Nanobody variants against an AAA domain-containing protein from Actinomycetota

Target sequence: MPRVIAVANQKGGVGKTTTSINTAAALAQLGLRVLLIDIDPQANATSGLGIDVRSLDSSVLDVLIDDAPLAECLCTTEIEGLQVAPSNLRLADAEMTMYSMLARETRLKNAVDAVVGRFDYVIIDCPPSLGLLTLNALCAAREVLIPIQCEYFALEGVGQLLENVLRIRRSGLNATLEVSSIVCVMYDARTNLAEEVVNEIRQHFGSTVLNTVVPRNIKLSESPKYGMPIITYDPMSRGAIAYTDVAREVHNGS

Starting nanobody, numbered sequentially along the chain: QLQLVETGGGLVKPGGSLRLSCVVSGFTINNYLMAWVRQAPGKELEWVSSIIAIFGVTYYEDSVKGRFTISTDNAKNTLYLQMSSLKPEDTAVYYCARESIGSGDTDYWGQGTQVTVSS

Predicted structure:
Amino acid sequence: MPRVIAVANQKGGVGKTTTSINTAAALAQLGLRVLLIDIDPQANATSGLGIDVRSLDSSVLDVLIDDAPLAECLCTTEIEGLQVAPSNLRLADAEMTMYSMLARETRLKNAVDAVVGRFDYVIIDCPPSLGLLTLNALCAAREVLIPIQCEYFALEGVGQLLENVLRIRRSGLNATLEVSSIVCVMYDARTNLAEEVVNEIRQHFGSTVLNTVVPRNIKLSESPKYGMPIITYDPMSRGAIAYTDVAREVHNGS
Amino acid sequence: QLQLVETGGGLVKPGGSLRLSCVVSGFTINNYLMAWVRQAPGKELEWVSSIIAIFGVTYYEDSVKGRFTISTDNAKNTLYLQMSSLKPEDTAVYYCARESIGSGDTDYWGQGTQVTVSS
Repeated sequence: MPRVIAVANQKGGVGKTTTSINTAAALAQLGLRVLLIDIDPQANATSGLGIDVRSLDSSVLDVLIDDAPLAECLCTTEIEGLQVAPSNLRLADAEMTMYSMLARETRLKNAVDAVVGRFDYVIIDCPPSLGLLTLNALCAAREVLIPIQCEYFALEGVGQLLENVLRIRRSGLNATLEVSSIVCVMYDARTNLAEEVVNEIRQHFGSTVLNTVVPRNIKLSESPKYGMPIITYDPMSRGAIAYTDVAREVHNGS
Repeated sequence: QLQLVETGGGLVKPGGSLRLSCVVSGFTINNYLMAWVRQAPGKELEWVSSIIAIFGVTYYEDSVKGRFTISTDNAKNTLYLQMSSLKPEDTAVYYCARESIGSGDTDYWGQGTQVTVSS
């Protein structure tokens, strides 16, 4: 059975997509079979791995709306062992369409279940909202990985995400869903604020918080412009070292 | 030496109110998912309400939403359940529980307090 991990935070701009891409790529570099599912209508994970959204015949949209097999939309990447189920800008409209559909909360789960033997990890990059697309990711996942930016208001939106995790568990839609990992990102060691934020997060979440902290690193913001994960773009950067360590912690915590 | 002790149960008429208390020792409730769970005669355990006080997160089973309020007093390390508009269907033993925030697994609970709603 693959580990299915939803990368989620309701606060925008907190390194969610960066974490999705770079954790998935680093896991693949460990020799694991990894699927990254981009369910965010902005398609930043798709384009960040060098896939041109405009050139695609099929995407996660077809899976969610038309019951297309997930295996039919997979794209290879330059990283051996990493495949992508690409997003589509029309997913923004799909949320409204899905509201009227049967099994609207579990459509992604059903699609992922059909490919369980092909992957060791499935990483789902969620939109920054708590709509039906994110609900589909949370129903499909066993685990949630929460990236939290080390700044003022770091915990904004975390309460709403936790409330939804509780609701999903209690409703029976996904009784085993857990928050398995919290990663502190965009850490700026030059400020006392960053250290204070990390300490606060660890006080509240304990061992769920990864030991690895991802530093603020310009190479992490540059790499998606070239369609590369950080381990390809600049393997010696602090960002690459950090996400390699994140992947090791995630994998060893299995 | 971890203990959860529920009090405040009793007999009440339909439409009445009760406040349950759970005094906790051995850990600080602030950083844990705390819950109330109940068991009616001959029925399975039913989750009632949960709180993560540090995030202001509360959540309620649909049948009690609007009638029950979960809260904490961190200075007294005490969890509360304020019950109002009580119905005969609320008759149960009520348990205070600690759950993992991450997994939701229950790792400790008390001995319970009986709530009986009848004429």

All structures and binding effects described here are computed predictions, not laboratory measurements.

1. What does G to T at position 102 do in CDR3, where glycine's backbone hydrogen-bonds to target R169 and V179? The replacement is predicted to be helpful, and this design becomes the parent sequence, the best so far. Threonine keeps the backbone bond to V179, though not to R169, and rests against target V179 and T208, probably filling space that glycine leaves empty.

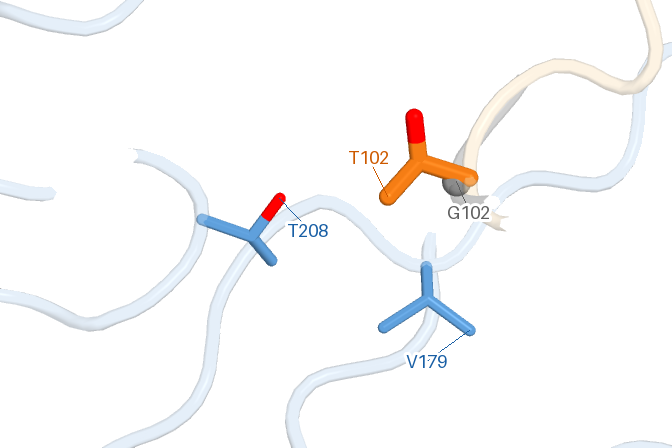
G to T at position 102 beside target V179 and T208, with the old residue gray, the new orange and the target blue. In every panel, a dashed line is a polar contact in that particular model; some don't hold up in repeat predictions, and the text doesn't count them.

2. Binder I52 touches target L162, F55 lies against target L155, V158, G159, L162 and F205, and T102 meets target V179 and T208. What follows from I to E at position 52, F to T at 55 and T to V at 102? The design ranks far lower, with no reliable placement on the target. Adding charge and removing a ring beside a hydrophobic patch may both contribute.

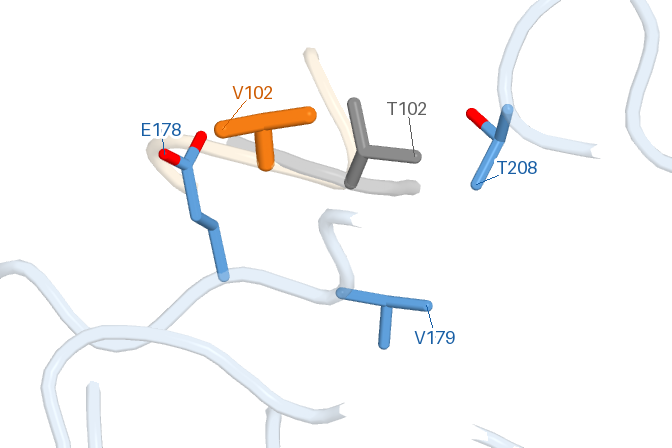
T to V at position 102, overlaid on the parent's pose, with target E178, V179 and T208.

3. How does F to V at position 55 fare alone, at that same hydrophobic patch? Binding is predicted to be much weaker. The model finds no convincing arrangement, perhaps because valine is too short to cover the surface that phenylalanine spans.

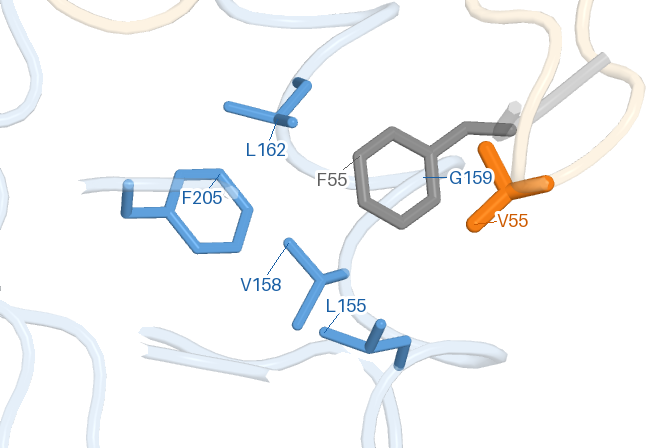
F to V at position 55, with target L155, V158, G159, L162 and F205.

4. Binder V57 contacts target G159 and E163, while Y59 lies along target L166, R167 and R170. What about V to L at position 57 and Y to W at 59, plus T to Y at 102 beside target V179? By the model, this design is far less likely to bind, and its contacts are uncertain. All three side chains grow, so crowding is plausible.

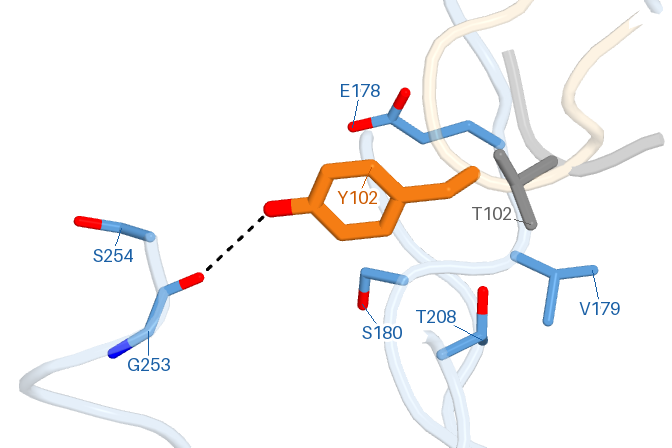
T to Y at position 102, with target E178, V179, S180 and T208.

5. What happens with F to L at position 55, where the ring sits among target L155, L162 and F205? The replacement is predicted to be very harmful, leaving no dependable complex. Leucine is also hydrophobic, so the ring's size or flat shape probably matters.

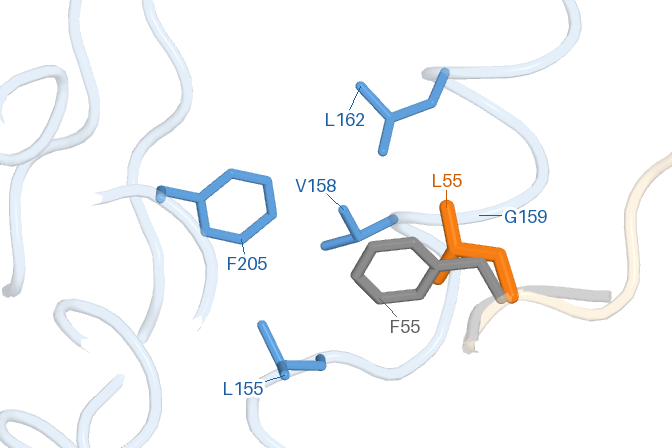
F to L at position 55, overlaid on the parent's pose, with target L155, L162 and F205.

6. Binder L33 grazes target L166, I52 meets target L162, and G104 brushes target R169. How do L to Y at position 33, I to R at 52 and G to E at 104 fare together? They rank far below the parent sequence. The binder cannot be placed with confidence; arginine may suit its nonpolar neighbor poorly, but its effect is not isolated.

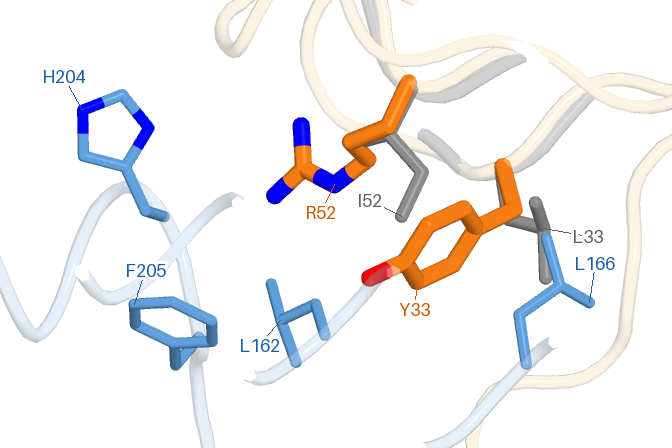
L to Y at position 33 and I to R at 52, overlaid on the parent's pose, with target L162, L166, H204 and F205.

7. Binder I54 rests on target H204, S103 skims target R169 and E178, and G104 also skims R169. What comes of I to T at position 54, S to E at 103 and G to E at 104? Much weaker binding is predicted, without a trustworthy structure. Repulsion between the glutamates and target E178 is one possible cause.

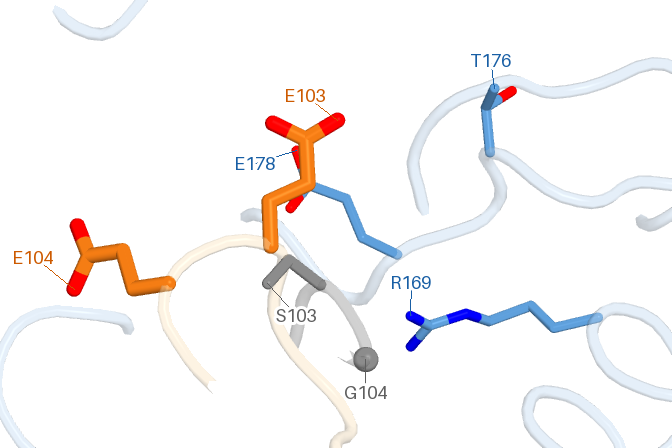
S to E at position 103 and G to E at 104, with target R169, T176 and E178.

8. What about I to Y at position 54, Y to K at 59 and T to N at 102, whose target partners include H204, L166 and V179, respectively? The combination is predicted to be very harmful. Three contact sites change at once and no clear pose emerges, so the cause stays open.

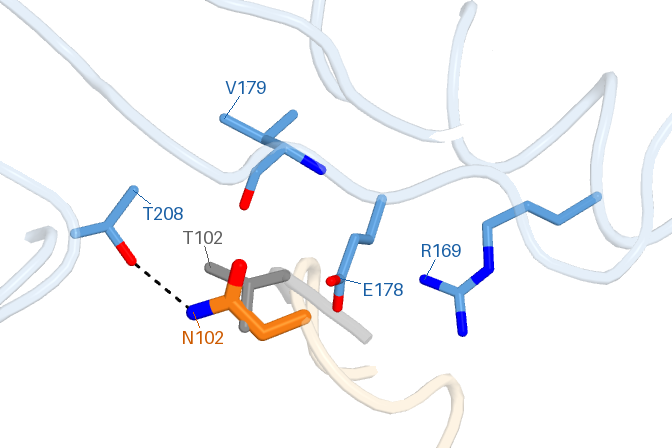
T to N at position 102, with target R169, E178, V179 and T208.

9. Binder I29 has no steady target contact, while I52 touches target L162 and I54 target H204. What do I to V at position 29, I to M at 52 and I to V at 54 do? The design ranks higher and becomes the parent sequence. V54 still meets H204, while V29 and M52 make no lasting contact, so the contacts do not explain the gain.

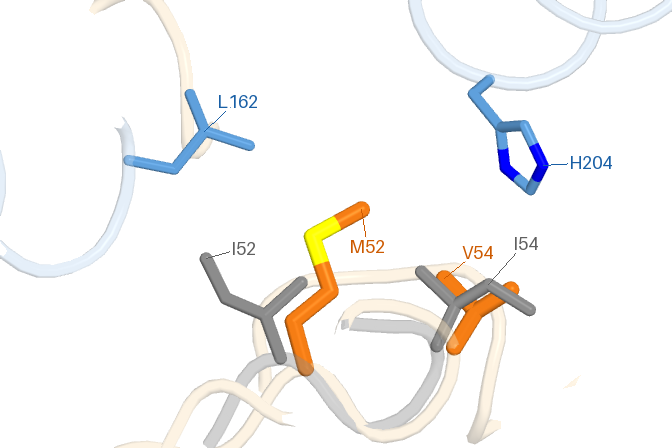
I to V at position 54 and I to M at 52, with target L162 and H204.

10. How does S to T at position 50 fare, where serine lightly touches target L166? The model rates binding far less likely. Threonine grazes target L166 and R170; binder F55 gains contact with target G159, but binder Y59 loses L166. The added methyl group may disturb neighboring packing.

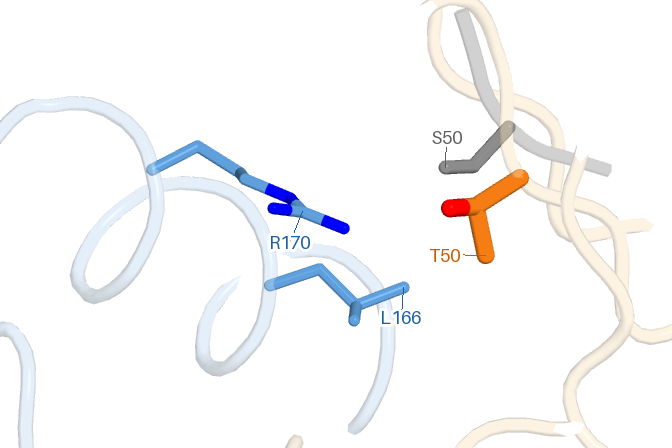
S to T at position 50, with target L166 and R170.

11. What does F to L at position 55 do in this parent sequence, where the ring contacts target L155, L162, H204 and F205? The design ranks far lower. Leucine retains only F205, suggesting that it cannot bridge the patch.

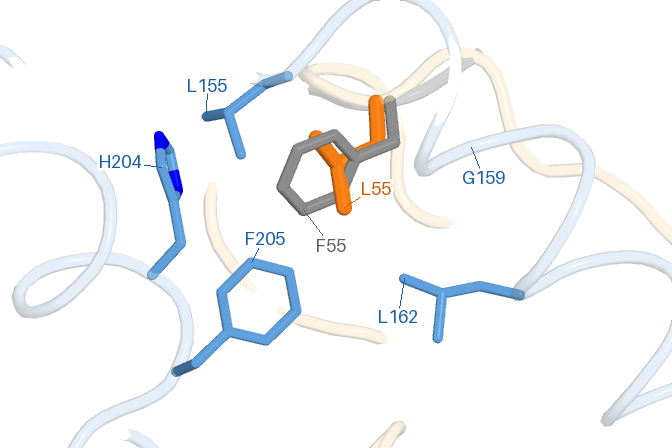
F to L at position 55, with target L155, G159, L162, H204 and F205.

12. Binder Y59 touches target L166 and R167, E99 forms a salt bridge with target R170, and I101 meets target L162 while its backbone bonds to R169. What follows from Y to I at position 59, E to H at 99 and I to E at 101? Predicted binding is far weaker, with no settled pose. Losing the charge pair and putting glutamate against leucine are both plausible causes.

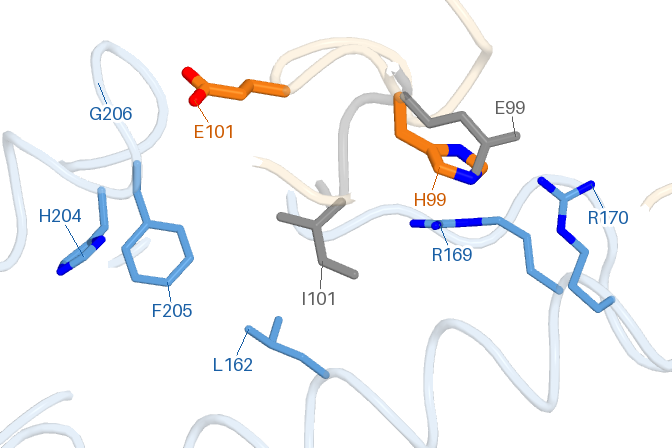
I to E at position 101 and E to H at 99, overlaid on the parent's pose, with target L162, R169 and R170.

13. What about T to V at position 106, a CDR3 site without steady target contact? The replacement is predicted to be helpful and joins the parent sequence. Valine makes no steady contact either, so any benefit may be indirect, perhaps through loop shape.

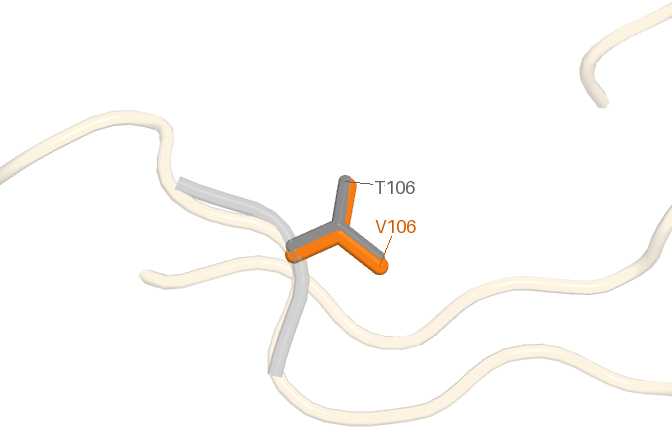
T to V at position 106, with no target residue near enough to draw.

14. How does G to E at position 104 fare alone, where glycine brushes target R169? It ranks far lower, with no reliable pose despite the nearby positive charge. The loop may need glycine's small size or flexibility, which could also contribute in designs 6 and 7.

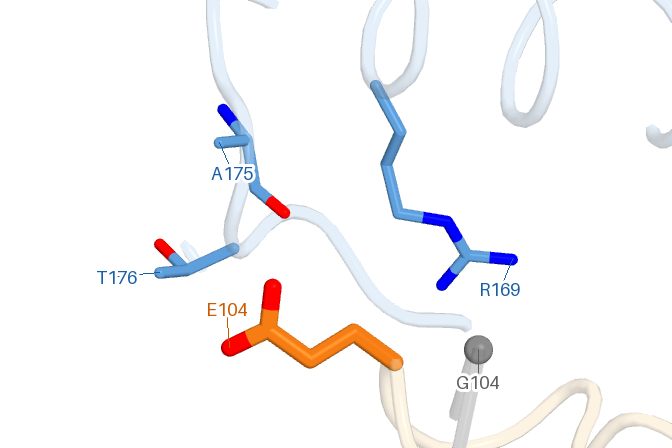
G to E at position 104, with target R169, A175 and T176.

15. Binder T102 now bonds through its backbone to target R169 and V179 and nestles against V179 and T208. What does T to S at position 102 do? The design is predicted to bind more weakly. Serine keeps both bonds and adds one to the V179 backbone, and binder I101 gains target F205. However, the packing against V179 and T208 disappears, suggesting that threonine's methyl group matters more.

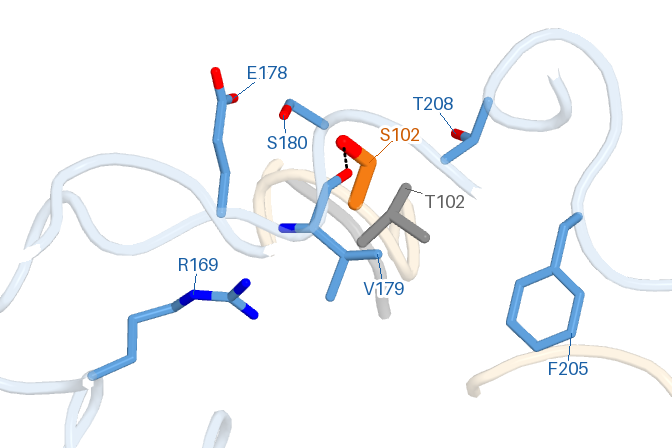
T to S at position 102, with target R169, V179, F205 and T208.

Design 13 is best overall and ranks far above the start, carrying V29, M52, V54, T102 and V106: QLQLVETGGGLVKPGGSLRLSCVVSGFTVNNYLMAWVRQAPGKELEWVSSIMAVFGVTYYEDSVKGRFTISTDNAKNTLYLQMSSLKPEDTAVYYCARESITSGDVDYWGQGTQVTVSS

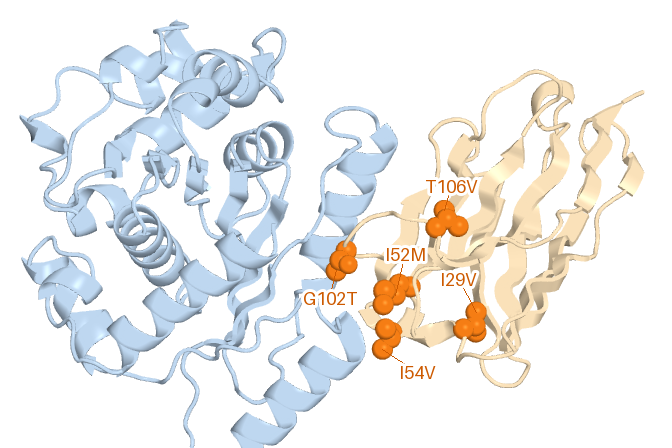
The final complex, with the target pale blue, the binder pale orange and side chains that differ from the start as orange spheres.

Against this target, the predictions favor broad nonpolar coverage of the helices. Binder F55 spans target L155, L162, H204 and F205, supported by binder V54 on H204, V57 on G159 and E163, I101 on L162 and L33 on L166. Aromatic W47 and Y59 and acidic E99 of the binder meet target R170, though none is tested alone. At the target's loops, the predictions favor threonine at binder position 102, combining backbone hydrogen bonds with close packing.

They disfavor smaller, nonaromatic side chains at binder position 55, threonine at 50, serine at 102 and glutamate at 104. Every design that adds a charged residue at the interface ranks far lower, although most carry other replacements too.